Mutating a helical minibinder against a Halieaceae photosynthetic complex assembly protein

A phenylalanine on a short helix is the most distinctive residue of this binding site. It belongs to a photosynthetic complex assembly protein from Halieaceae, of which the sequence below may be one domain. The site also takes in a short strand and a longer helix rich in arginine. All structures and binding effects described here are computed, and none is measured in a laboratory.

Target sequence: MVVFTVIGVASLRLSGYEPPAEPRGAMVDSRLLRFEDVRNGLVYVYDAQSGDRLAQLAPAEDSFIRGIMRSMARARRARDIGMQPAFLLARYADGSLVLADTALENEVNLVAFGQTNEASFAALLTAEPR

Starting binder sequence: NEEEEEEEDLIEMFKALYKNYKKSPKSSKFASNFKLLRSMVKDAIEDEGADSEELKKILDKLDALIAQ

In silico complex, binder last:
């Protein structure tokens, strides 16, 4: 019968108090991804754990996902790191969707790019092998 | 041309980020993205030895956004 602490935290949040920005809460879903640039501007996306191909990203149709991935690959190339280490795509309890480079520890908060762009990445969390 | 595509990727990333920033400028979700994007844009300018006027303008905007 211990309910007193829950009331205190809820009261702070109802008053409009915003805790420090770093709290994301628990990771509620995640997937390790690997990306491969192929001919004709295509990018293949793989589940890094199974090796299964999850998506084929075309230049005109999937420009946001391709752009993010290619920009993060450029950051690796600038530091002489290849594409073997995975990227972590993670949904957190606060609703954030974050793409993290496990080699560089860079992170992109994908919700900051708007709902349509976020949704294109979110589809990779549940994508079935193709 | 691969270098032009990589520059365009950074430009489009900035445009999308800035468009959403203007809708919610007090949100805390943008600051780390601006810092990461600044690092990527700076690397691109230095690596290419580039005279890309667009990337230089974006770098100036990112510096201002981070400093505010």
């Amino acid at each position: 019968m211990v309910v007193f602490t829950v009331i205190g935290v809820a009261s702070l949040r109802l008053s409009g108090y915003e805790p420090p920005a770093e709290p994301r809460g628990a990771m509620v879903d995640s997937r390790l991804l690997r990306f491969e640039d192929v001919r004709n501007g295509l990018v293949y996306v793989y589940d890094a754990q199974s090796g299964d191909r999850l998506a084929q990203l075309a230049p005109a149709e999937d420009s946001f996902i391709r752009g993010i991935m290619r920009s993060m690959a450029r950051a690796r190339r600038a530091r002489d790191i290849g594409m073997q280490p995975a990227f972590l795509l993670a949904r957190y309890a606060d609703g954030s969707l974050v793409l993290a480079d496990t080699a560089l520890e860079n992170e992109v908060n994908l919700v900051a790019f708007g709902q349509t762009n976020e949704a294109s990445f979110a589809a990779l969390l549940t994508a079935e092998p193709r | 041309n691969e270098e032009e595509e990589e520059e365009e990727d950074l430009i489009e990333m900035f445009k999308a980020l800035y468009k959403n920033y203007k809708k919610s400028p007090k949100s805390s979700k943008f600051a780390s993205n601006f810092k990461l994007l600044r690092s990527m844009v700076k690397d691109a300018i230095e690596d290419e030895g580039a005279d890309s006027e667009e990337l230089k303008k974006i770098l100036d905007k990112l510096d201002a956004l981070i400093a505010q």

The 68-residue starting binder meets the site with two helices. From the first, Met13, Leu17 and Asn20 touch the target's Phe113. From the second, Lys29, Phe30, Asn33 and Leu36 lie along the target between Asn106 and Ala112, and Met40 rests against its Ser71 and Met72. The binder's Glu6, Asp9, Asp43 and Glu48 form salt bridges with target arginines. Each design below is made by mutating the binder in the best design so far.

1. Assuming the binder acquires D47Y, the complex is predicted to be more stable. Asp47, on the second helix, has no lasting contact with the target, whereas Tyr47 lies against the target's Ala78 and hydrogen-bonds to its backbone. The longer aromatic side chain probably helps by reaching unused surface. Elsewhere, the binder's Glu6 loses its salt bridges, while Asp9 gains one to Arg74 and Glu12 gains a hydrogen bond to Ser63. D47Y is carried forward.

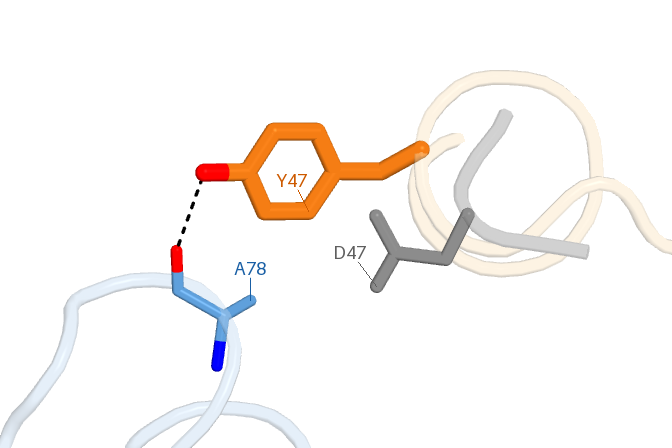
D47Y beside the target's Ala78, with the old side chain in gray, the new one in orange and target residues in blue. Here and below, any dashes link polar atoms that lie close in one sampled model; the text goes by what most predictions agree on, which may be fewer bonds.

2. The model suggests that N33F leaves affinity lower than before. Asn33, on the second helix, touches the target's Asn109 and hydrogen-bonds to its backbone. Phe33 contacts Val108 and Phe113 instead, the binder shifts on the target, and the salt bridges of the first helix rearrange. A phenyl ring cannot replace the amide's hydrogen bond, and its bulk may force the movement. Asn33 is retained.

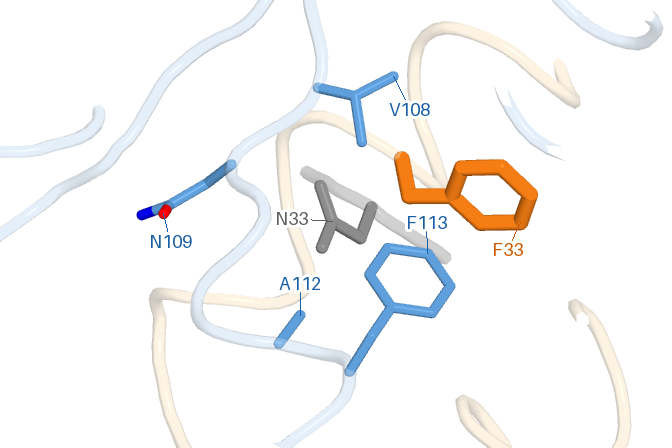
N33F with the target's Val108, Asn109, Ala112 and Phe113.

3. Judged against the best design so far, E12L confers improved predicted binding. Glu12, on the first helix, lies against the target's Ser63 and Phe64 and hydrogen-bonds to the serine. Leu12 gives up that bond but keeps both neighbors. A nonpolar side chain is likely a better partner for the phenylalanine ring, and it avoids the cost of drawing a carboxylate partly out of water. The mutation is kept.

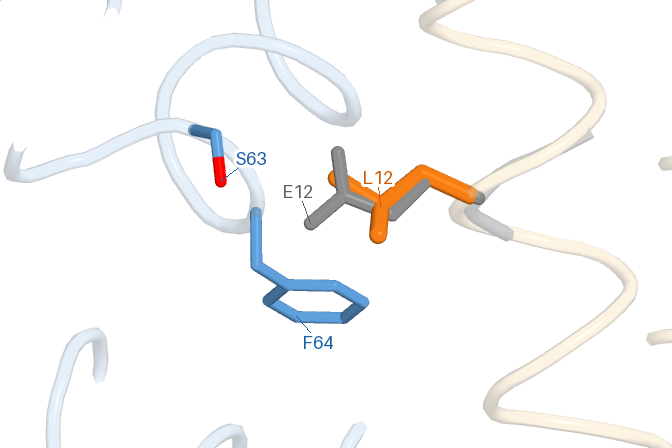
E12L with the target's Ser63 and Phe64.

4. With E48Y, the complex is expected to be about as stable as before. By this stage the binder's Glu48 only grazes the target's Ala78, and Tyr48 does no more than brush Arg77. Other contacts come and go, but one marginal contact has replaced another at the mutated position, which fits the lack of change. The mutation is not adopted here.

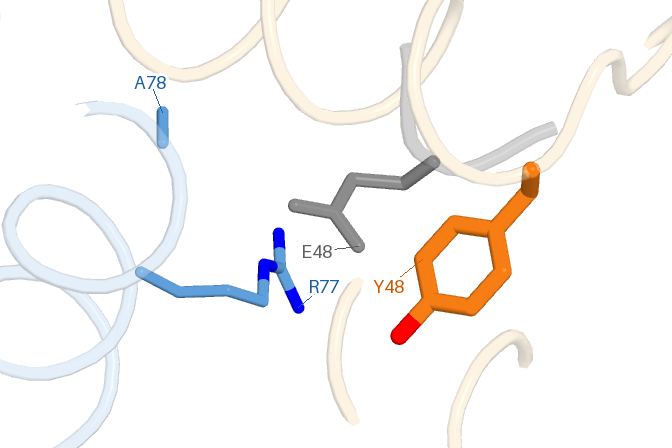
E48Y with the target's Arg77 and Ala78.

5. The model suggests that E48Y and A50V together raise affinity. Tyr48 now lies against the target's Arg74, Arg77 and Ala78, with hydrogen bonds to Arg77 and to the backbone of the other two. Position 50, in a binder loop, makes no lasting contact as alanine or valine. Because E48Y alone is neutral, the valine appears to matter indirectly, perhaps by shaping the end of the second helix, although it is never tested by itself. Both mutations are carried forward.

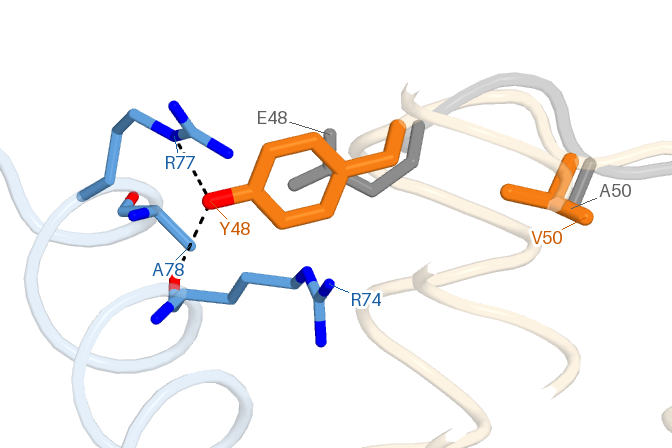
The design with E48Y and A50V, shown near the target's Arg74, Arg77 and Ala78.

6. Relative to the best design so far, E6Q with D43E confers no clear change in predicted binding. The binder's Gln6 rests on the target's Arg74 as Glu6 does, while Glu43 preserves the salt bridge from Asp43 to Arg79 and also reaches Ala78. These conservative exchanges seem to leave each residue's role intact. Neither is kept.

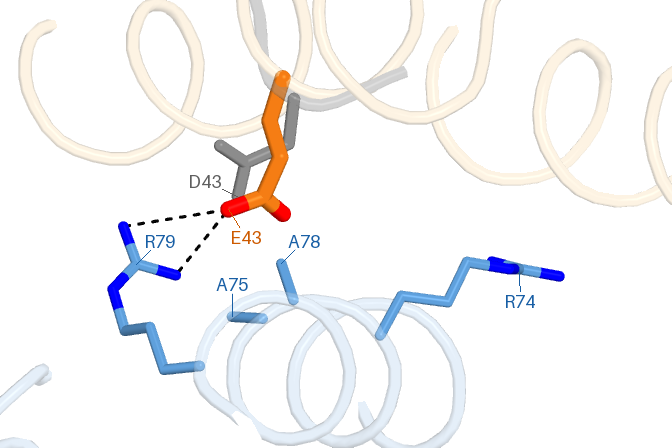
D43E with the target's Arg74, Ala75, Ala78 and Arg79.

7. If the binder acquires E6I, M13I, A16I and S32G, the modelled complex becomes more stable. On the first helix, Ile6 takes over the contact of Glu6 with the target's Arg74. Ile13 touches Gly67, Ile68 and Phe113, where Met13 now reaches only Ile68. Ala16 merely skims the target, but Ile16 sits against both Phe64 and Phe113. Position 32 has no lasting contact before or after. Fuller nonpolar packing around the two phenylalanines is a plausible explanation, but no single mutation can be credited. All four are kept.

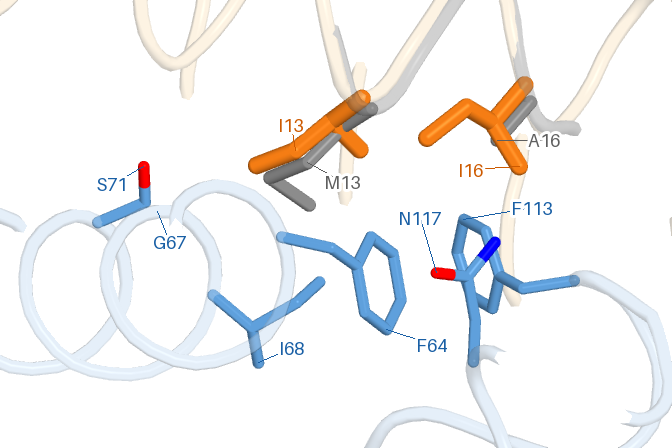
M13I and A16I with the target's Phe64, Gly67, Ile68, Ser71, Phe113 and Asn117.

8. The model suggests that Y48R leaves affinity about where it was. The binder's Tyr48 lies along the target's Arg74 and Arg77 and hydrogen-bonds to the Arg74 backbone, whereas Arg48 holds no contact, as might be expected among like charges. That this costs so little implies that the tyrosine's contacts are dispensable, and cautions against crediting them for the gain in design 5. Tyr48 stays.

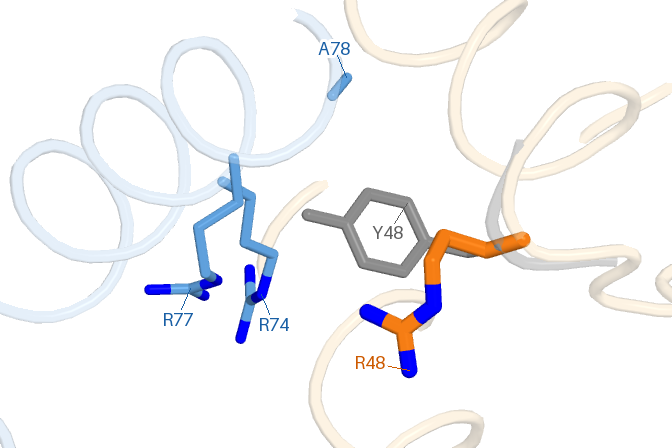
Y48R with the target's Arg74, Arg77 and Ala78.

9. Compared with the best design so far, E5D makes little difference to predicted binding. Glu5, early in the first helix, is at the margin of the target's Arg70 and Arg74. Asp5 comes up against Arg70 and forms a salt bridge with it. Such a pair may add little because both charges are already well stabilized by water. The mutation is set aside.

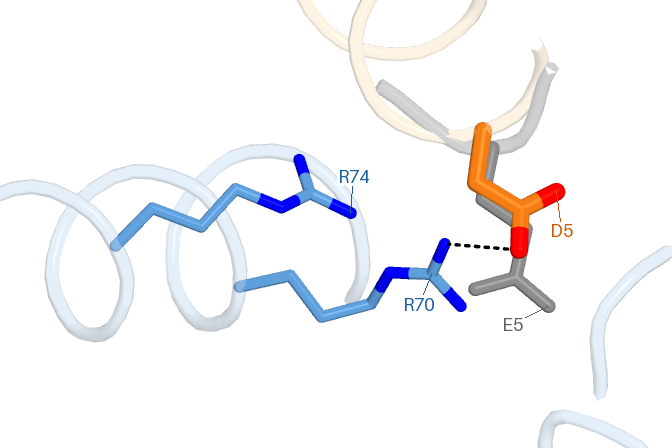
E5D with the target's Arg70 and Arg74.

10. Assuming the binder acquires I13V, the complex should be about as stable in the model as before. Val13 reaches the same target residues as Ile13, namely Gly67, Ile68 and Phe113. Both side chains are nonpolar and beta-branched, and the extra carbon of isoleucine appears unnecessary. Ile13 remains in place.

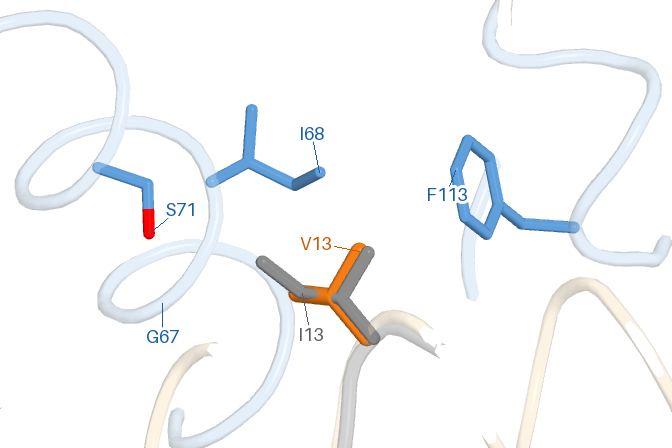
I13V with the target's Gly67, Ile68, Ser71 and Phe113.

11. The model suggests that I13E with L17V leaves affinity far lower than before. Glu13 abandons the contacts of Ile13 with the target's Gly67 and Ile68 and only grazes Phe113. Val17 still touches Phe113 but, unlike Leu17, misses Ala112. The binder moves, and its Leu12, Asn20 and Lys29 lose contacts too. Placing a charge against a nonpolar patch is the likeliest cause, though the shortening at position 17 may share the responsibility. Both mutations are discarded.

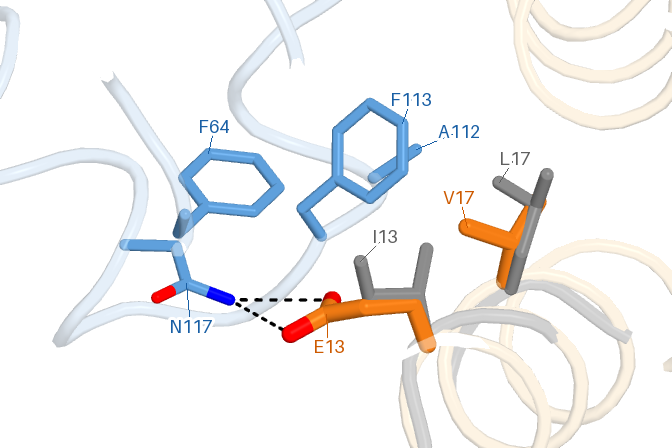
I13E and L17V with the target's Phe64, Ala112, Phe113 and Asn117, the old binder superimposed on the new pose.

12. Judged against the best design so far, Y48F leaves predicted binding essentially unchanged. The binder's Phe48 stays against the target's Arg74 and Arg77 but has no hydroxyl, and the hydrogen bond to the Arg74 backbone disappears. That bond seems to contribute little, in agreement with design 8. The tyrosine is retained.

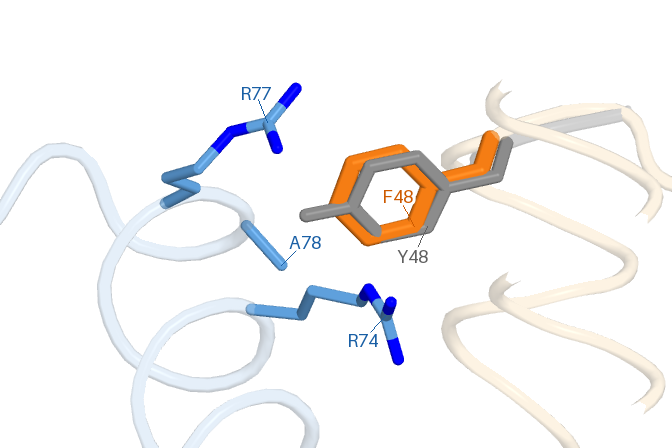
Y48F with the target's Arg74, Arg77 and Ala78.

13. With D9Y and F30Y, the complex is predicted to be less stable. The binder's Asp9 sits over the target's Gly67 and forms salt bridges with Arg70 and Arg74. Tyr9 trades these for a hydrogen bond to Arg66 and contact with Arg70, still touching Gly67. Tyr30 contacts Ala112 just as Phe30 does. The binder's Asn20 also loses its hydrogen bond to the Phe113 backbone. The bulk at position 9, the lost charge or the new hydroxyl at position 30 could each contribute. Neither mutation is kept.

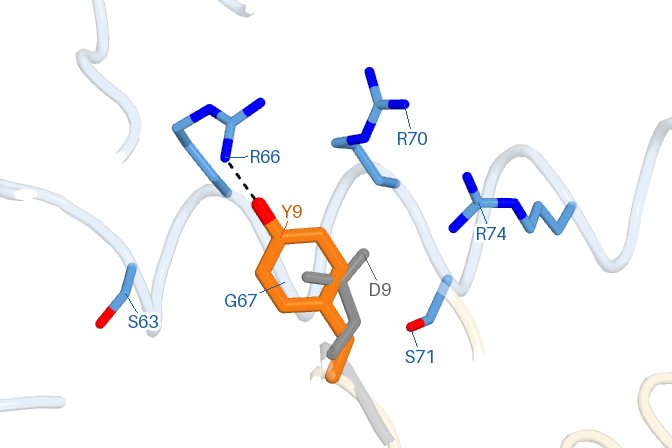
D9Y with the target's Ser63, Arg66, Gly67, Arg70, Ser71 and Arg74.

14. The model suggests that D9Q leaves affinity much as it was. The binder's Gln9 lies against the target's Gly67 and Arg70 and hydrogen-bonds to Arg74, in place of the salt bridges of Asp9. A neutral polar residue apparently suffices, so loss of charge alone is unlikely to explain design 13. Asp9 stays.

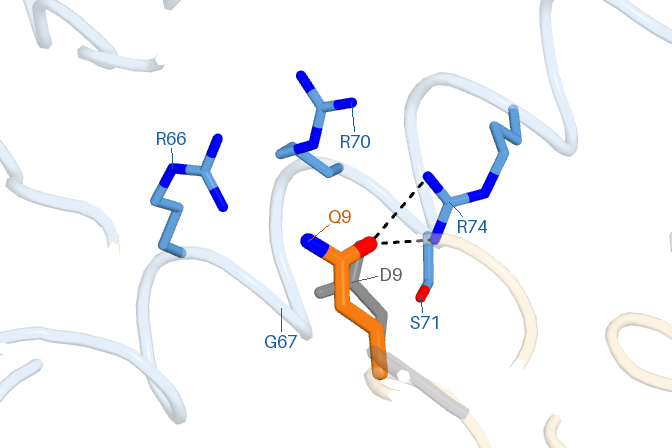
D9Q with the target's Arg66, Gly67, Arg70, Ser71 and Arg74.

15. Relative to the best design so far, Y48W confers no appreciable change in predicted binding. The binder's Trp48 covers the target's Arg74 and Arg77, as Tyr48 does, without the backbone hydrogen bond. The larger ring finds no new partner, consistent with a tolerant position at the edge of the interface. It is not adopted.

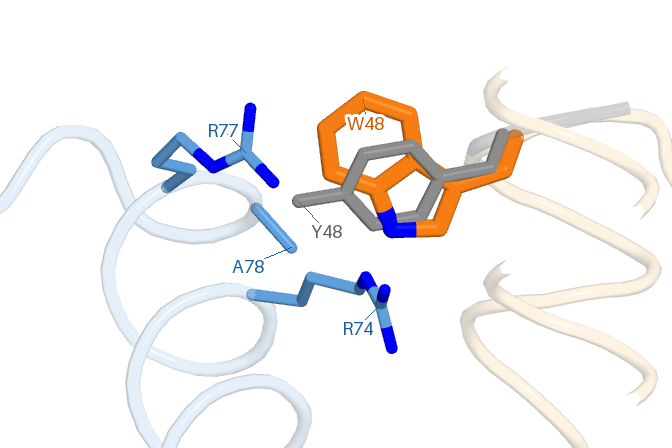
Y48W with the target's Arg74, Arg77 and Ala78.

16. If the binder acquires I13F, K29I, Y47E and Y48E, the computed complex is less stable. Phe13 keeps the target's Ile68 and Phe113 but loses Gly67, while Ile29 adds Val111 to the Ala112 contact of Lys29. Both tyrosines give way to glutamates that make no lasting contact, despite the nearby arginines. Given designs 1 and 8, losing Tyr47 from Arg77 and Ala78 probably matters more than losing Tyr48, but the ring at position 13 may also fit poorly, and the effects cannot be separated. All four are discarded.

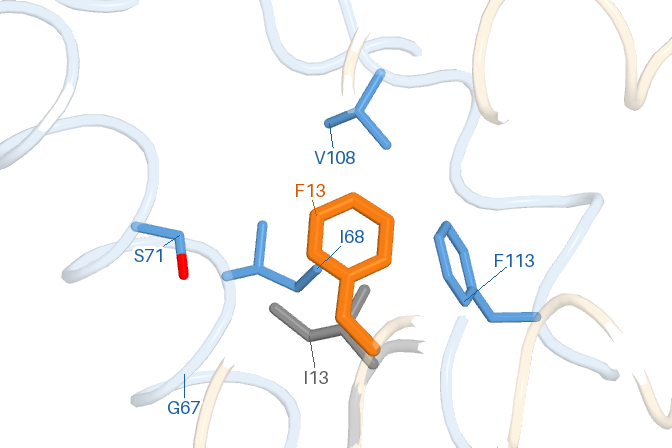
I13F with the target's Gly67, Ile68, Ser71, Val108 and Phe113.

17. The model suggests that D9E leaves affinity at about the same level. The binder's longer Glu9 preserves the salt bridges to the target's Arg70 and Arg74 and adds one to Arg66, while Ile13 loses touch with Gly67. As in design 9, further charge pairing brings no evident benefit. Asp9 is retained.

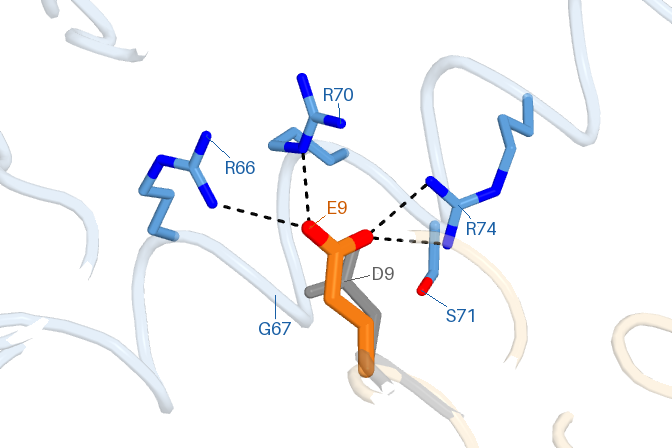
D9E with the target's Arg66, Gly67, Arg70, Ser71 and Arg74.

18. Judged against the best design so far, M40S has little effect on predicted binding. Met40, on the second helix, lies against the target's Ser71 and Met72, whereas the short Ser40 holds no contact. Removing such packing would ordinarily carry a cost, and the contacts do not explain why none appears. Met40 stays.

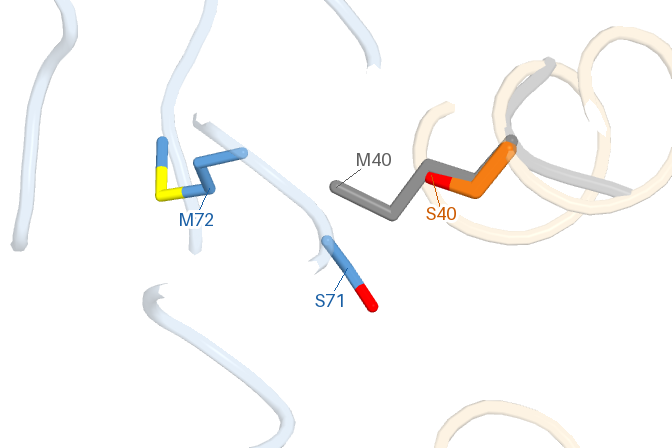
M40S with the target's Ser71 and Met72.

The best design overall is design 7, which carries E6I, E12L, M13I, A16I, S32G, D47Y, E48Y and A50V. It is predicted to bind far better than the starting binder, and its interface is modelled with confidence.

Final binder sequence: NEEEEIEEDLILIFKILYKNYKKSPKSSKFAGNFKLLRSMVKDAIEYYGVDSEELKKILDKLDALIAQ

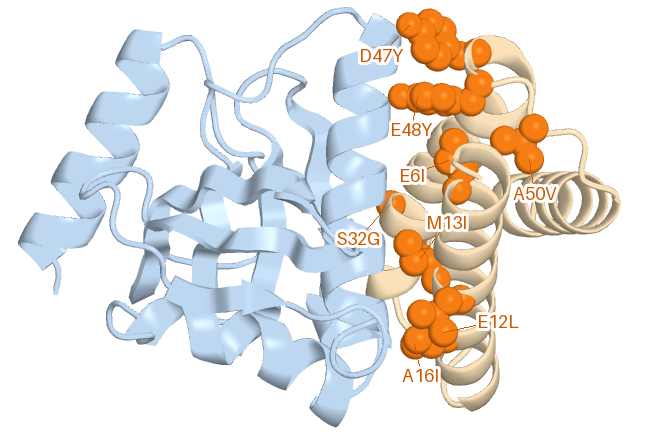
The whole final complex, with the target in pale blue, the binder in pale orange and the side chains that differ from the start as orange spheres.

The predictions favor a binder whose first helix covers the target's Phe113, Phe64 and Ile68 with aliphatic side chains: leucine at position 12, isoleucine or valine at 13, isoleucine at 16 and leucine at 17. Beside this core, Asn20 and Asn33 hydrogen-bond to the target backbone at Phe113 and Asn109, and the model prefers that amide to a phenyl ring at 33. At the end of the second helix, it favors tyrosine at 47 against the target's Ala78, and a valine at 50 introduced together with Tyr48.

The target's arginines appear less demanding. Binder position 9 accepts aspartate, glutamate or glutamine, position 43 either acid, and position 48 any of three aromatic residues or even arginine. Position 40 tolerates serine, and extra salt bridges bring no predicted gain. The combinations to avoid, whose members are not tested singly, are tyrosines at 9 and 30, the set that joins Phe13 and Ile29 to glutamates at 47 and 48, and above all a charge at 13 with a shortened side chain at 17.